# Nanobody mutants against a Lentisphaera Rrf2 family protein

Target, an Rrf2 family protein from Lentisphaera: MRLNLKTDYALRILLHAAKNKEKLITSTEVSERYNITQANVTQIVNALKKKGYLNVKRGRYGGGFTLSDPPEEMRIGNIIKDIEPDLDLVQCFNNERNTCPVIDSCKLAGLMYSGLNAFLEKMNEQTLADII

Starting binder, a nanobody (VHH): QVQLVESGGGLVQAGGSLRLSCAASGAIDSLLRMTWFRQAPGKEREFVAAVNLRTGILTYLPSVKGRFTISRDNAKNTVYLQMSSLKPEDTAVYYCGGIEGGYTKDAEDYDYWGQGTQVTVSS

Structure prediction before any mutation:
């Protein structure tokens, strides 16, 4: 089992911003430091802004971004839950595309949901500040 | 343009409780944070509590944590500050601030302000 590559990049971007919370972070410095294409950095920063995790600022001498909240309050499991697109471990999790014929009594869906919650709870034992 | 209107201030004895409200209207979709500040006479505006409107993350001034609770009602576009165990040092004008931008405790960075509501805690 693996997280989406964009989720990994998003966590790296947030960790970088947490390490440097007193300055604007540029997409270029992230691209160079973490070996992520400029296009991917821009896409992920915009997604994080829309979800409320980053503020993007325009500047006279270049733009940048900062964290929206103190890293001590940003729980890793909550971030993963908000960003990772494929947390539907079985088709029964996705109500819009659910084709499971036994949706109301599916023990497999219940087990998978419990495992997902345990994973997110474990990740929520740490904040961004705890893992810089 | 965002308009912020505070209410719920008043006079209360030490140990008492008050609930402040901040109703937001106008172009509110752009707001990221709504924040309570307070200003005692002769002092600068001091950060009290904030809510990130998209993530739900709450932030408190350490001296009020456990006594004050910030919350929101999205249907009414209103943020509340439930204050309990009030002390005379909590006496101030309480302001609701709004920002489209990021994390800051600095009042100077806020784009929108209400007119304030007086809270007076008598000993």

The site centres on two target loops, one carrying Gly52 and Tyr53, the other Ser68, Asp69 and Pro70. Around them lie the target's helical Lys51 and Glu73, loop residue Met74 and strand residue Asn55. In the starting model, the binder's CDR1 reaches Ser68 and Asp69, CDR2 spans both loops, and CDR3 runs from target Asn55 to Pro70.

All structures here are predictions, and every statement about binding is computed from them rather than measured. Residues are numbered sequentially along each chain, not by an antibody scheme. Each mutant is compared with the parent sequence, meaning the best design at that point.

## CDR1 and CDR2 at the two target loops

With R54K, in CDR2, the modelled interface improves. Binder Arg54 rests against target Lys51 and Gly52, and lysine does the same, while binder Tyr103 loses its packing against target Ser68. The change keeps the positive charge and trades a broad guanidinium group for a small amine. That may fit more easily beside the target's lysine, although the contacts show no clear gain. Lys54 is carried forward.

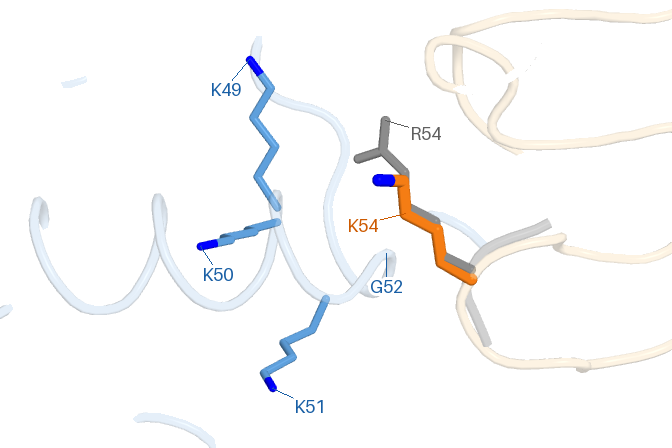
R54K beside target Lys49, Lys50, Lys51 and Gly52, with the old side chain in gray, the new one in orange and target residues in blue. Throughout, dashed lines are the polar contacts of just the one model drawn; the text follows the consensus of the predictions, so the two can differ.

R33S, in CDR1, is predicted to be strongly deleterious. Binder Arg33 forms a salt bridge with target Asp69 and a hydrogen bond to the backbone of target Ser68. With serine, the nanobody cannot be placed on the target with confidence. A short, neutral side chain presumably can neither reach this loop nor balance its charge, and the parent sequence keeps Arg33.

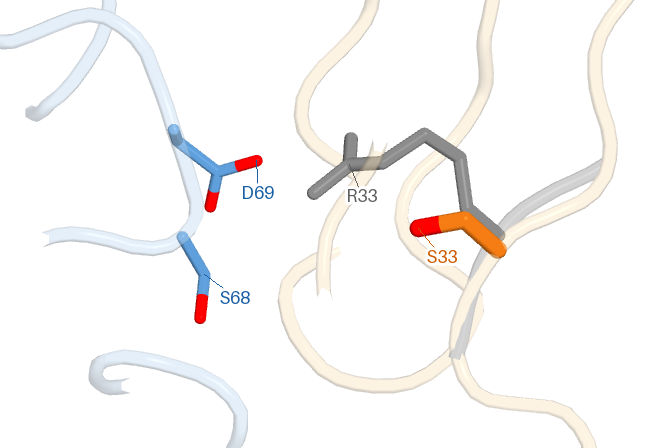
R33S with target Ser68 and Asp69.

T55N+D106N, which changes both CDR2 and CDR3, ranks higher than the parent sequence. Binder Thr55 simply lies against target Gly52 and Tyr53, whereas asparagine keeps the Tyr53 contact and hydrogen-bonds to the backbone of target Lys51 and Gly52. Meanwhile, binder Tyr103 gains packing against target Asp69 and loses its main-chain hydrogen bond with target Ser68.

Binder position 106 has no lasting contact before or after. An amide is a good partner for exposed backbone, so position 55 is the likelier source of the gain, but the pair does not separate their effects. Both changes enter the parent sequence.

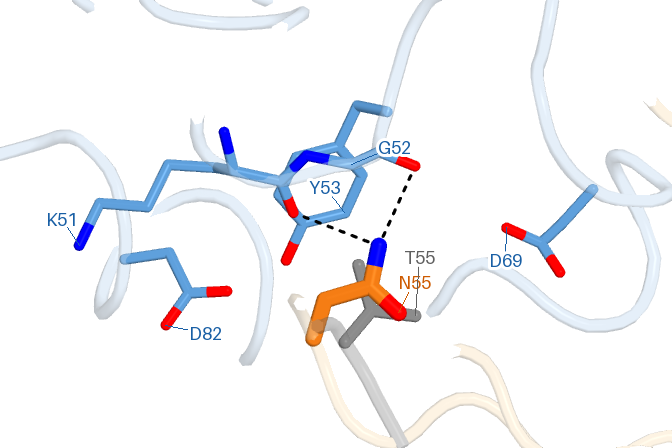
T55N with target Lys51, Gly52, Tyr53, Asp69 and Asp82.

Computed binding goes down sharply with K54Y. Lysine and tyrosine both sit against target Gly52, so the differences lie in CDR3. The backbone of binder Gly102 loses its hydrogen bond to target Asn55, and binder Tyr103 gives up its packing against target Asp69 while regaining the main-chain bond with target Ser68. Since arginine and lysine both fare better here, a rigid, uncharged ring may alter how the whole nanobody sits. Lys54 stays.

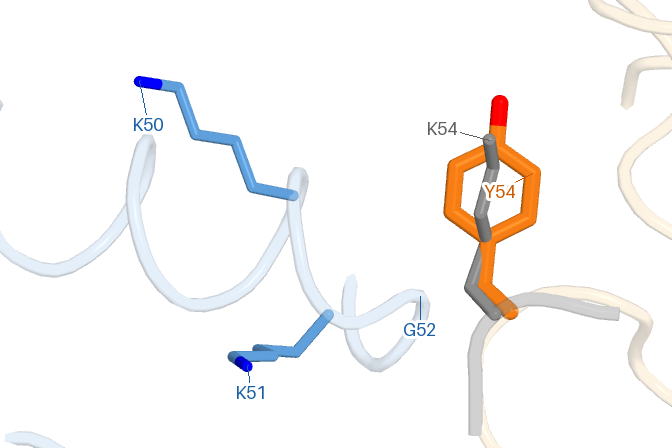
K54Y next to target Lys50, Lys51 and Gly52.

## The CDR3 glycines and the centre of CDR2

G101A+G102L, in CDR3, is predicted to destabilize the complex greatly. In the parent sequence, Gly101 only grazes target Asn55, while the Gly102 backbone hydrogen-bonds to it. In the mutant the roles swap, with the Ala101 backbone making the bond and Leu102 hardly in contact. Glycine permits backbone angles that other residues resist, so the loop may keep the bond only at the cost of strain. Either change could be responsible, and neither is kept.

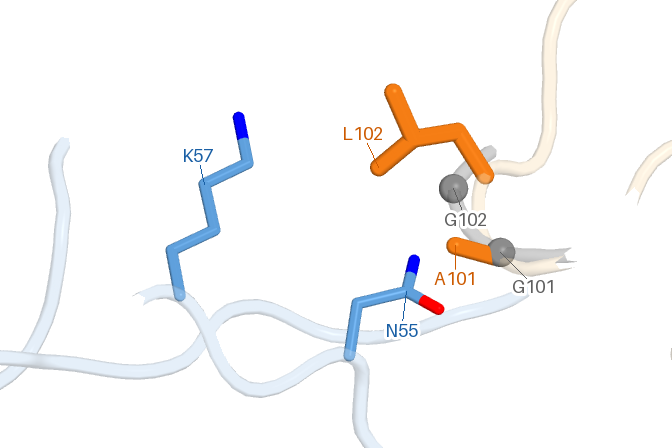
G101A+G102L with target Asn55 and Lys57.

The CDR2 mutant N52A+I57N ranks far lower. Binder Asn52 links the two target loops, hydrogen-bonding to the Gly52 backbone and to Asp69, against which it also packs. Binder Ile57 covers a patch formed by target Tyr53, Asp69, Glu73 and Met74. The mutant has no reliable docked arrangement. It removes a polar bridge and a hydrophobic side chain together, so the loss cannot be assigned to one of them, and both changes are dropped.

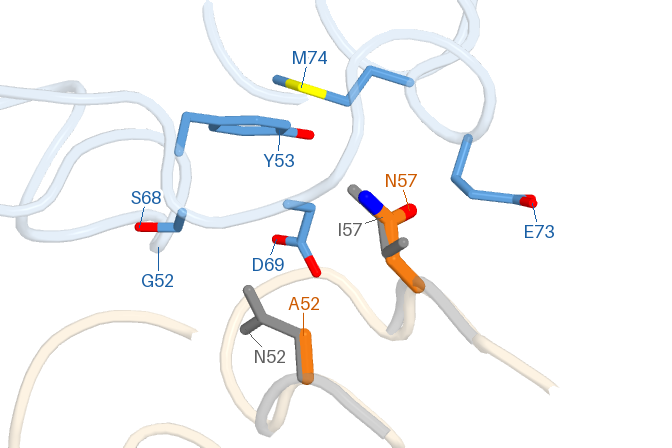
N52A+I57N laid onto the parent's pose, with target Gly52, Tyr53, Ser68, Asp69, Glu73 and Met74.

With G101P, the modelled interface deteriorates severely. Proline, like the glycine it replaces, only brushes target Asn55, so the contacts do not explain the result. Proline restricts the backbone and removes its NH group, which suggests that CDR3 needs a shape more accessible to glycine. That reading also fits the earlier pair containing Ala101. Gly101 remains.

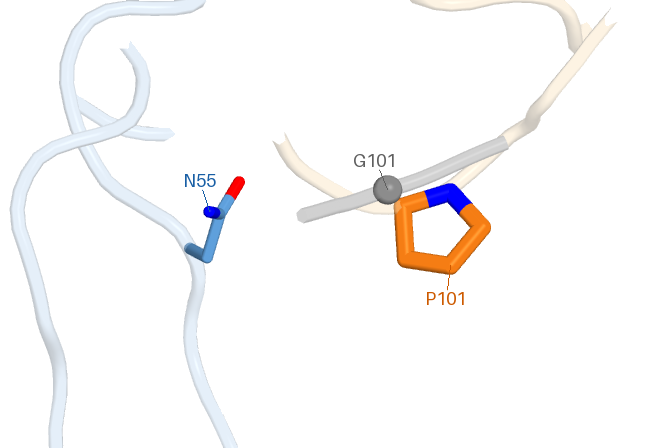
G101P near target Asn55.

N52H sends computed binding far down. Where binder Asn52 bonds to target Gly52 and Asp69, the histidine mutant yields no trustworthy placement. Histidine can also donate and accept hydrogen bonds, but its ring is larger and presents those groups at different distances and angles. This single change suggests that the position needs a particular geometry as well as polarity. It is not kept.

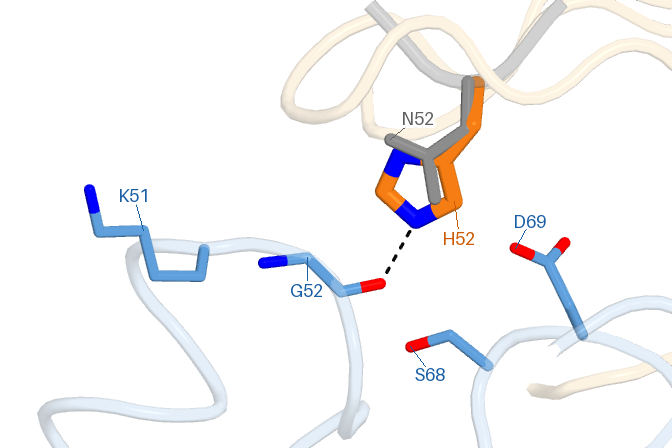
N52H with target Lys51, Gly52, Ser68 and Asp69.

N55K+G102F is predicted to be highly deleterious. In the parent sequence, binder Asn55 bonds to the backbone of target Lys51 and Gly52, and binder Gly102 bonds to the target's own Asn55. The mutant's position on the target is too uncertain for new contacts to be read. Lysine replaces a compact amide with a long cation near target Lys51, while phenylalanine adds bulk to CDR3. Either might do the damage, and the pair is discarded.

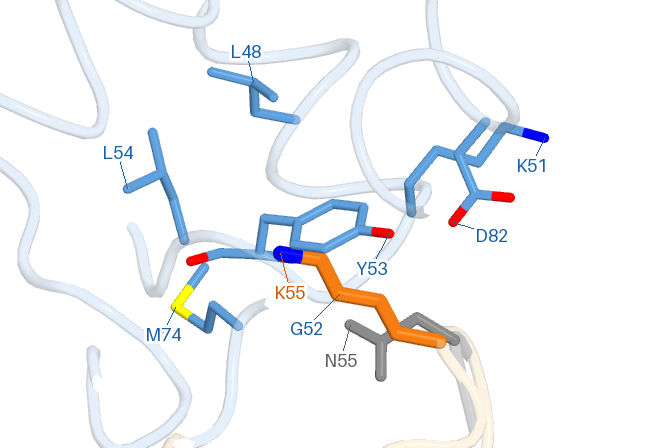
N55K superimposed on the parent's pose, with target residues including Lys51, Gly52, Tyr53, Met74 and Asp82.

N52I ranks far below the parent sequence. Isoleucine is close to asparagine in size, but its branched hydrocarbon side chain cannot make the hydrogen bonds to target Gly52 and Asp69, and no dependable complex emerges. It would probably cover polar groups without giving them partners. Taken with histidine, this suggests that neither similar size nor polarity is enough alone, and Asn52 stays.

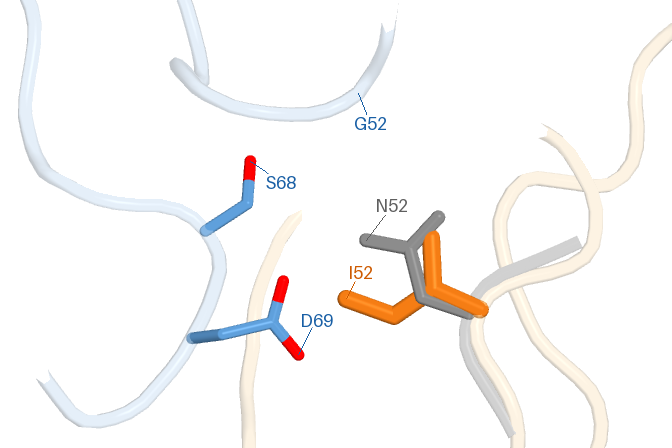
N52I laid onto the parent's pose, with target Gly52, Ser68 and Asp69.

## The CDR3 base and the contacts around target Asp69

I99V, near the base of CDR3, is predicted to stabilize the complex. Neither isoleucine nor valine makes a persistent contact with the target, yet new packing appears elsewhere. Binder Leu32 meets target Gly52, and binder Thr59 meets target Pro70 and Glu73. Valine keeps the branched, hydrophobic character with one carbon fewer, which may let the neighbouring loops settle closer to the target. Val99 joins the parent sequence.

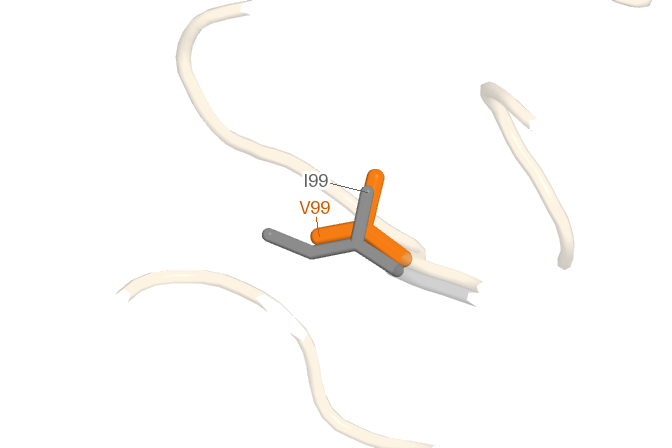
I99V, with no target residue close enough to be drawn.

Computed binding drops steeply with R33E. The change takes away the arginine that pairs with target Asp69 and bonds to the target's Ser68 backbone, and the prediction settles on no convincing complex. Glutamate would bring a negative charge toward the aspartate. Neutral serine also fares badly, however, so losing arginine's reach and positive charge may be explanation enough. Arg33 is retained.

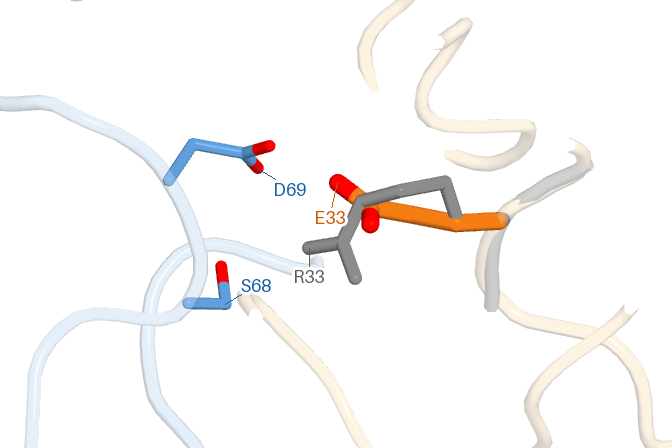
R33E placed on the parent's pose, with target Ser68 and Asp69.

For N55P+T104G, the modelled interface deteriorates greatly. In the current parent sequence, Thr104 of CDR3 pairs its backbone with that of target Ser68 and also hydrogen-bonds through its side chain to the Ser68 backbone and to target Asp69. Glycine removes that side chain, while proline removes the amide of binder Asn55 that engages target Lys51 and Gly52. The mutant cannot be docked reliably, plausibly because its hold on both loops is disturbed. The individual effects are unresolved, and neither change is adopted.

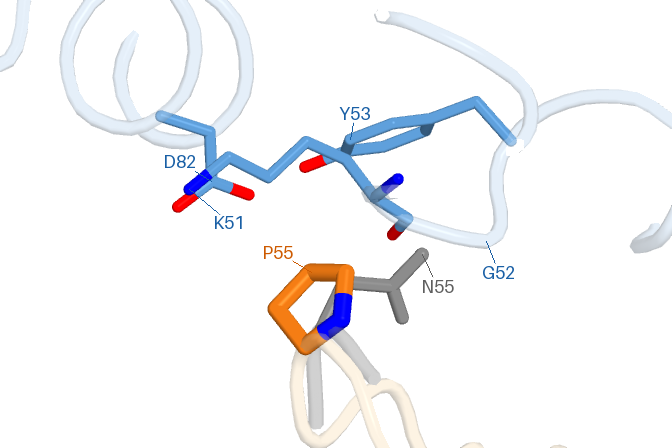
N55P laid onto the parent's pose, with target Lys51, Gly52, Tyr53 and Asp82.

L58I+G102D, spanning CDR2 and CDR3, ranks much lower. Binder position 58 only skims target Glu73 with either side chain. Binder Asp102 looks productive: in place of glycine's backbone bond, it hydrogen-bonds to target Asn55 and Thr66, packs against that asparagine and forms a salt bridge with target Lys57.

Elsewhere, though, binder Leu32 loses target Gly52, and binder Thr59 loses target Pro70 and Glu73. The new polar contacts may draw the nanobody away from its better seating, or the branching of Ile58 may disturb its neighbour Thr59. Attractive local contacts do not guarantee a better predicted complex, and the parent sequence stands.

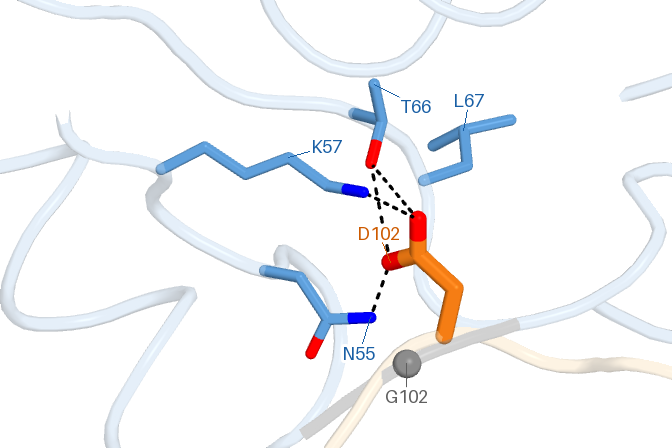
G102D with target Asn55, Lys57, Thr66 and Leu67.

N55L+T104R is predicted to destabilize the complex severely. Leucine resembles binder Asn55 in shape but has no side-chain group to bond with the backbone of target Lys51 and Gly52. Arginine could in principle pair with target Asp69, but it is much longer than Thr104, and binder Arg33 already serves that aspartate. The mutant gives no credible pose in which to check either explanation, and it is set aside.

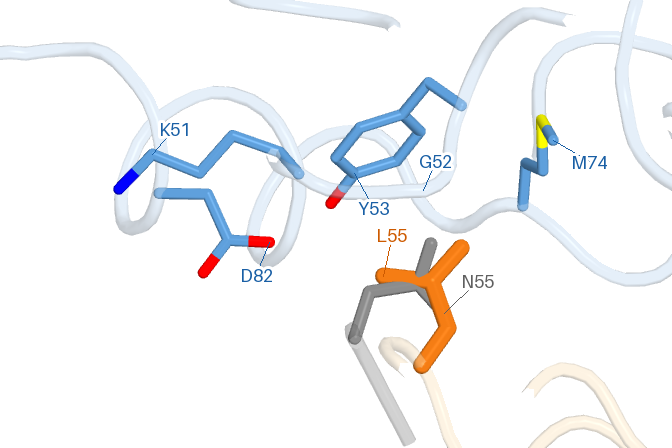
N55L with target Lys51, Gly52, Tyr53, Met74 and Asp82.

N52E is predicted to be strongly deleterious. The amide of binder Asn52 can donate hydrogen bonds to the target's Gly52 backbone and Asp69, whereas a glutamate carboxylate only accepts them and would likely repel the aspartate. The binding mode again becomes uncertain. Histidine, isoleucine and glutamate differ widely, so the simplest inference is that each lacks the short amide that fits between the loops. Asn52 is kept.

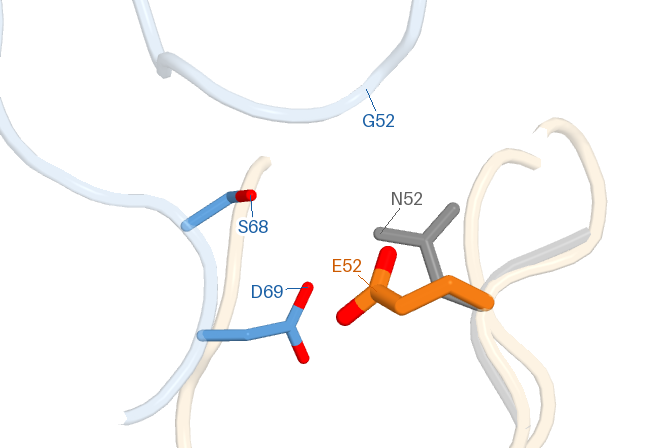
N52E superimposed on the parent's pose, with target Gly52, Ser68 and Asp69.

## Beside target Pro70

T104P is predicted to be roughly neutral. Binder Thr104's hydrogen bonds to target Ser68 and Asp69 give way to a proline ring lying against target Asp69 and Pro70, and binder Thr59 loses its contact with target Glu73. The new packing may offset the lost bonds, whose net value can be small where water competes for them. With no clear gain, the parent sequence keeps Thr104.

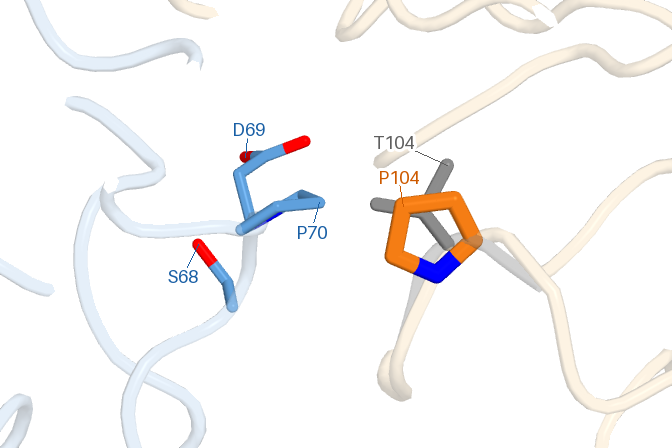
T104P with target Ser68, Asp69 and Pro70.

Computed binding is about unchanged with T59S, in CDR2. Binder Thr59 rests on target Pro70 and Glu73, while serine, lacking the methyl group, makes only glancing contact with those residues and target Asp69. This packing therefore seems to contribute little, which cautions against using it alone to explain the I99V result. Thr59 stays.

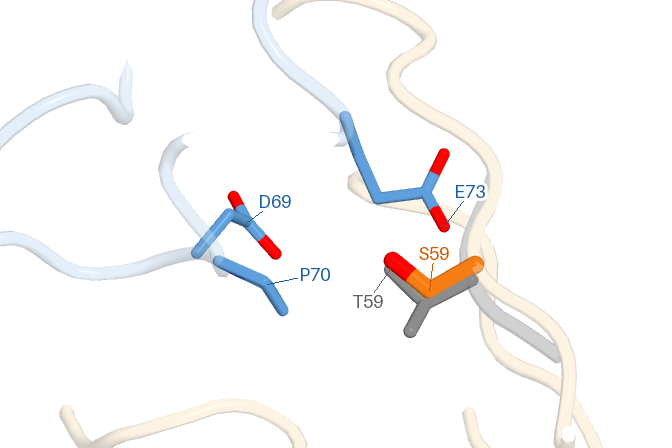
T59S with target Asp69, Pro70 and Glu73.

## The whole interface

The best design carries R54K+T55N+I99V+D106N. It ranks far higher than the starting nanobody, and its interface is predicted with confidence.

Final sequence: QVQLVESGGGLVQAGGSLRLSCAASGAIDSLLRMTWFRQAPGKEREFVAAVNLKNGILTYLPSVKGRFTISRDNAKNTVYLQMSSLKPEDTAVYYCGGVEGGYTKNAEDYDYWGQGTQVTVSS

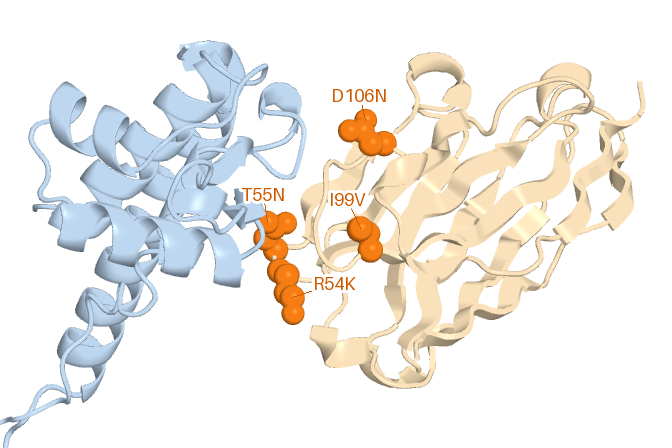
The whole final complex, with the target in pale blue, the binder in pale orange and the side chains that differ from the start as orange spheres.

The predictions favor a binder that satisfies target Asp69 and the exposed backbone of both target loops. The clearest requirements are binder Arg33, for reach and positive charge, and binder Asn52, a short amide bridging the loops. Asparagine is also favored at binder position 55, and hydrophobic isoleucine at 57 over target Tyr53 and Met74, although the evidence for both comes from paired changes. At binder position 54, lysine ranks above arginine and far above tyrosine.

In the binder's CDR3, the predictions favor valine over isoleucine at 99, glycine at 101 and probably glycine at 102. Asn106 is carried along with no demonstrated role. There is some freedom beside target Pro70, where binder position 59 accepts threonine or serine and 104 accepts threonine or proline. The models argue against replacing the binder's Arg33 or Asn52, removing the amide at 55, placing an aromatic ring at 54, and stiffening or enlarging the CDR3 glycines, even when a new side chain appears to add contacts.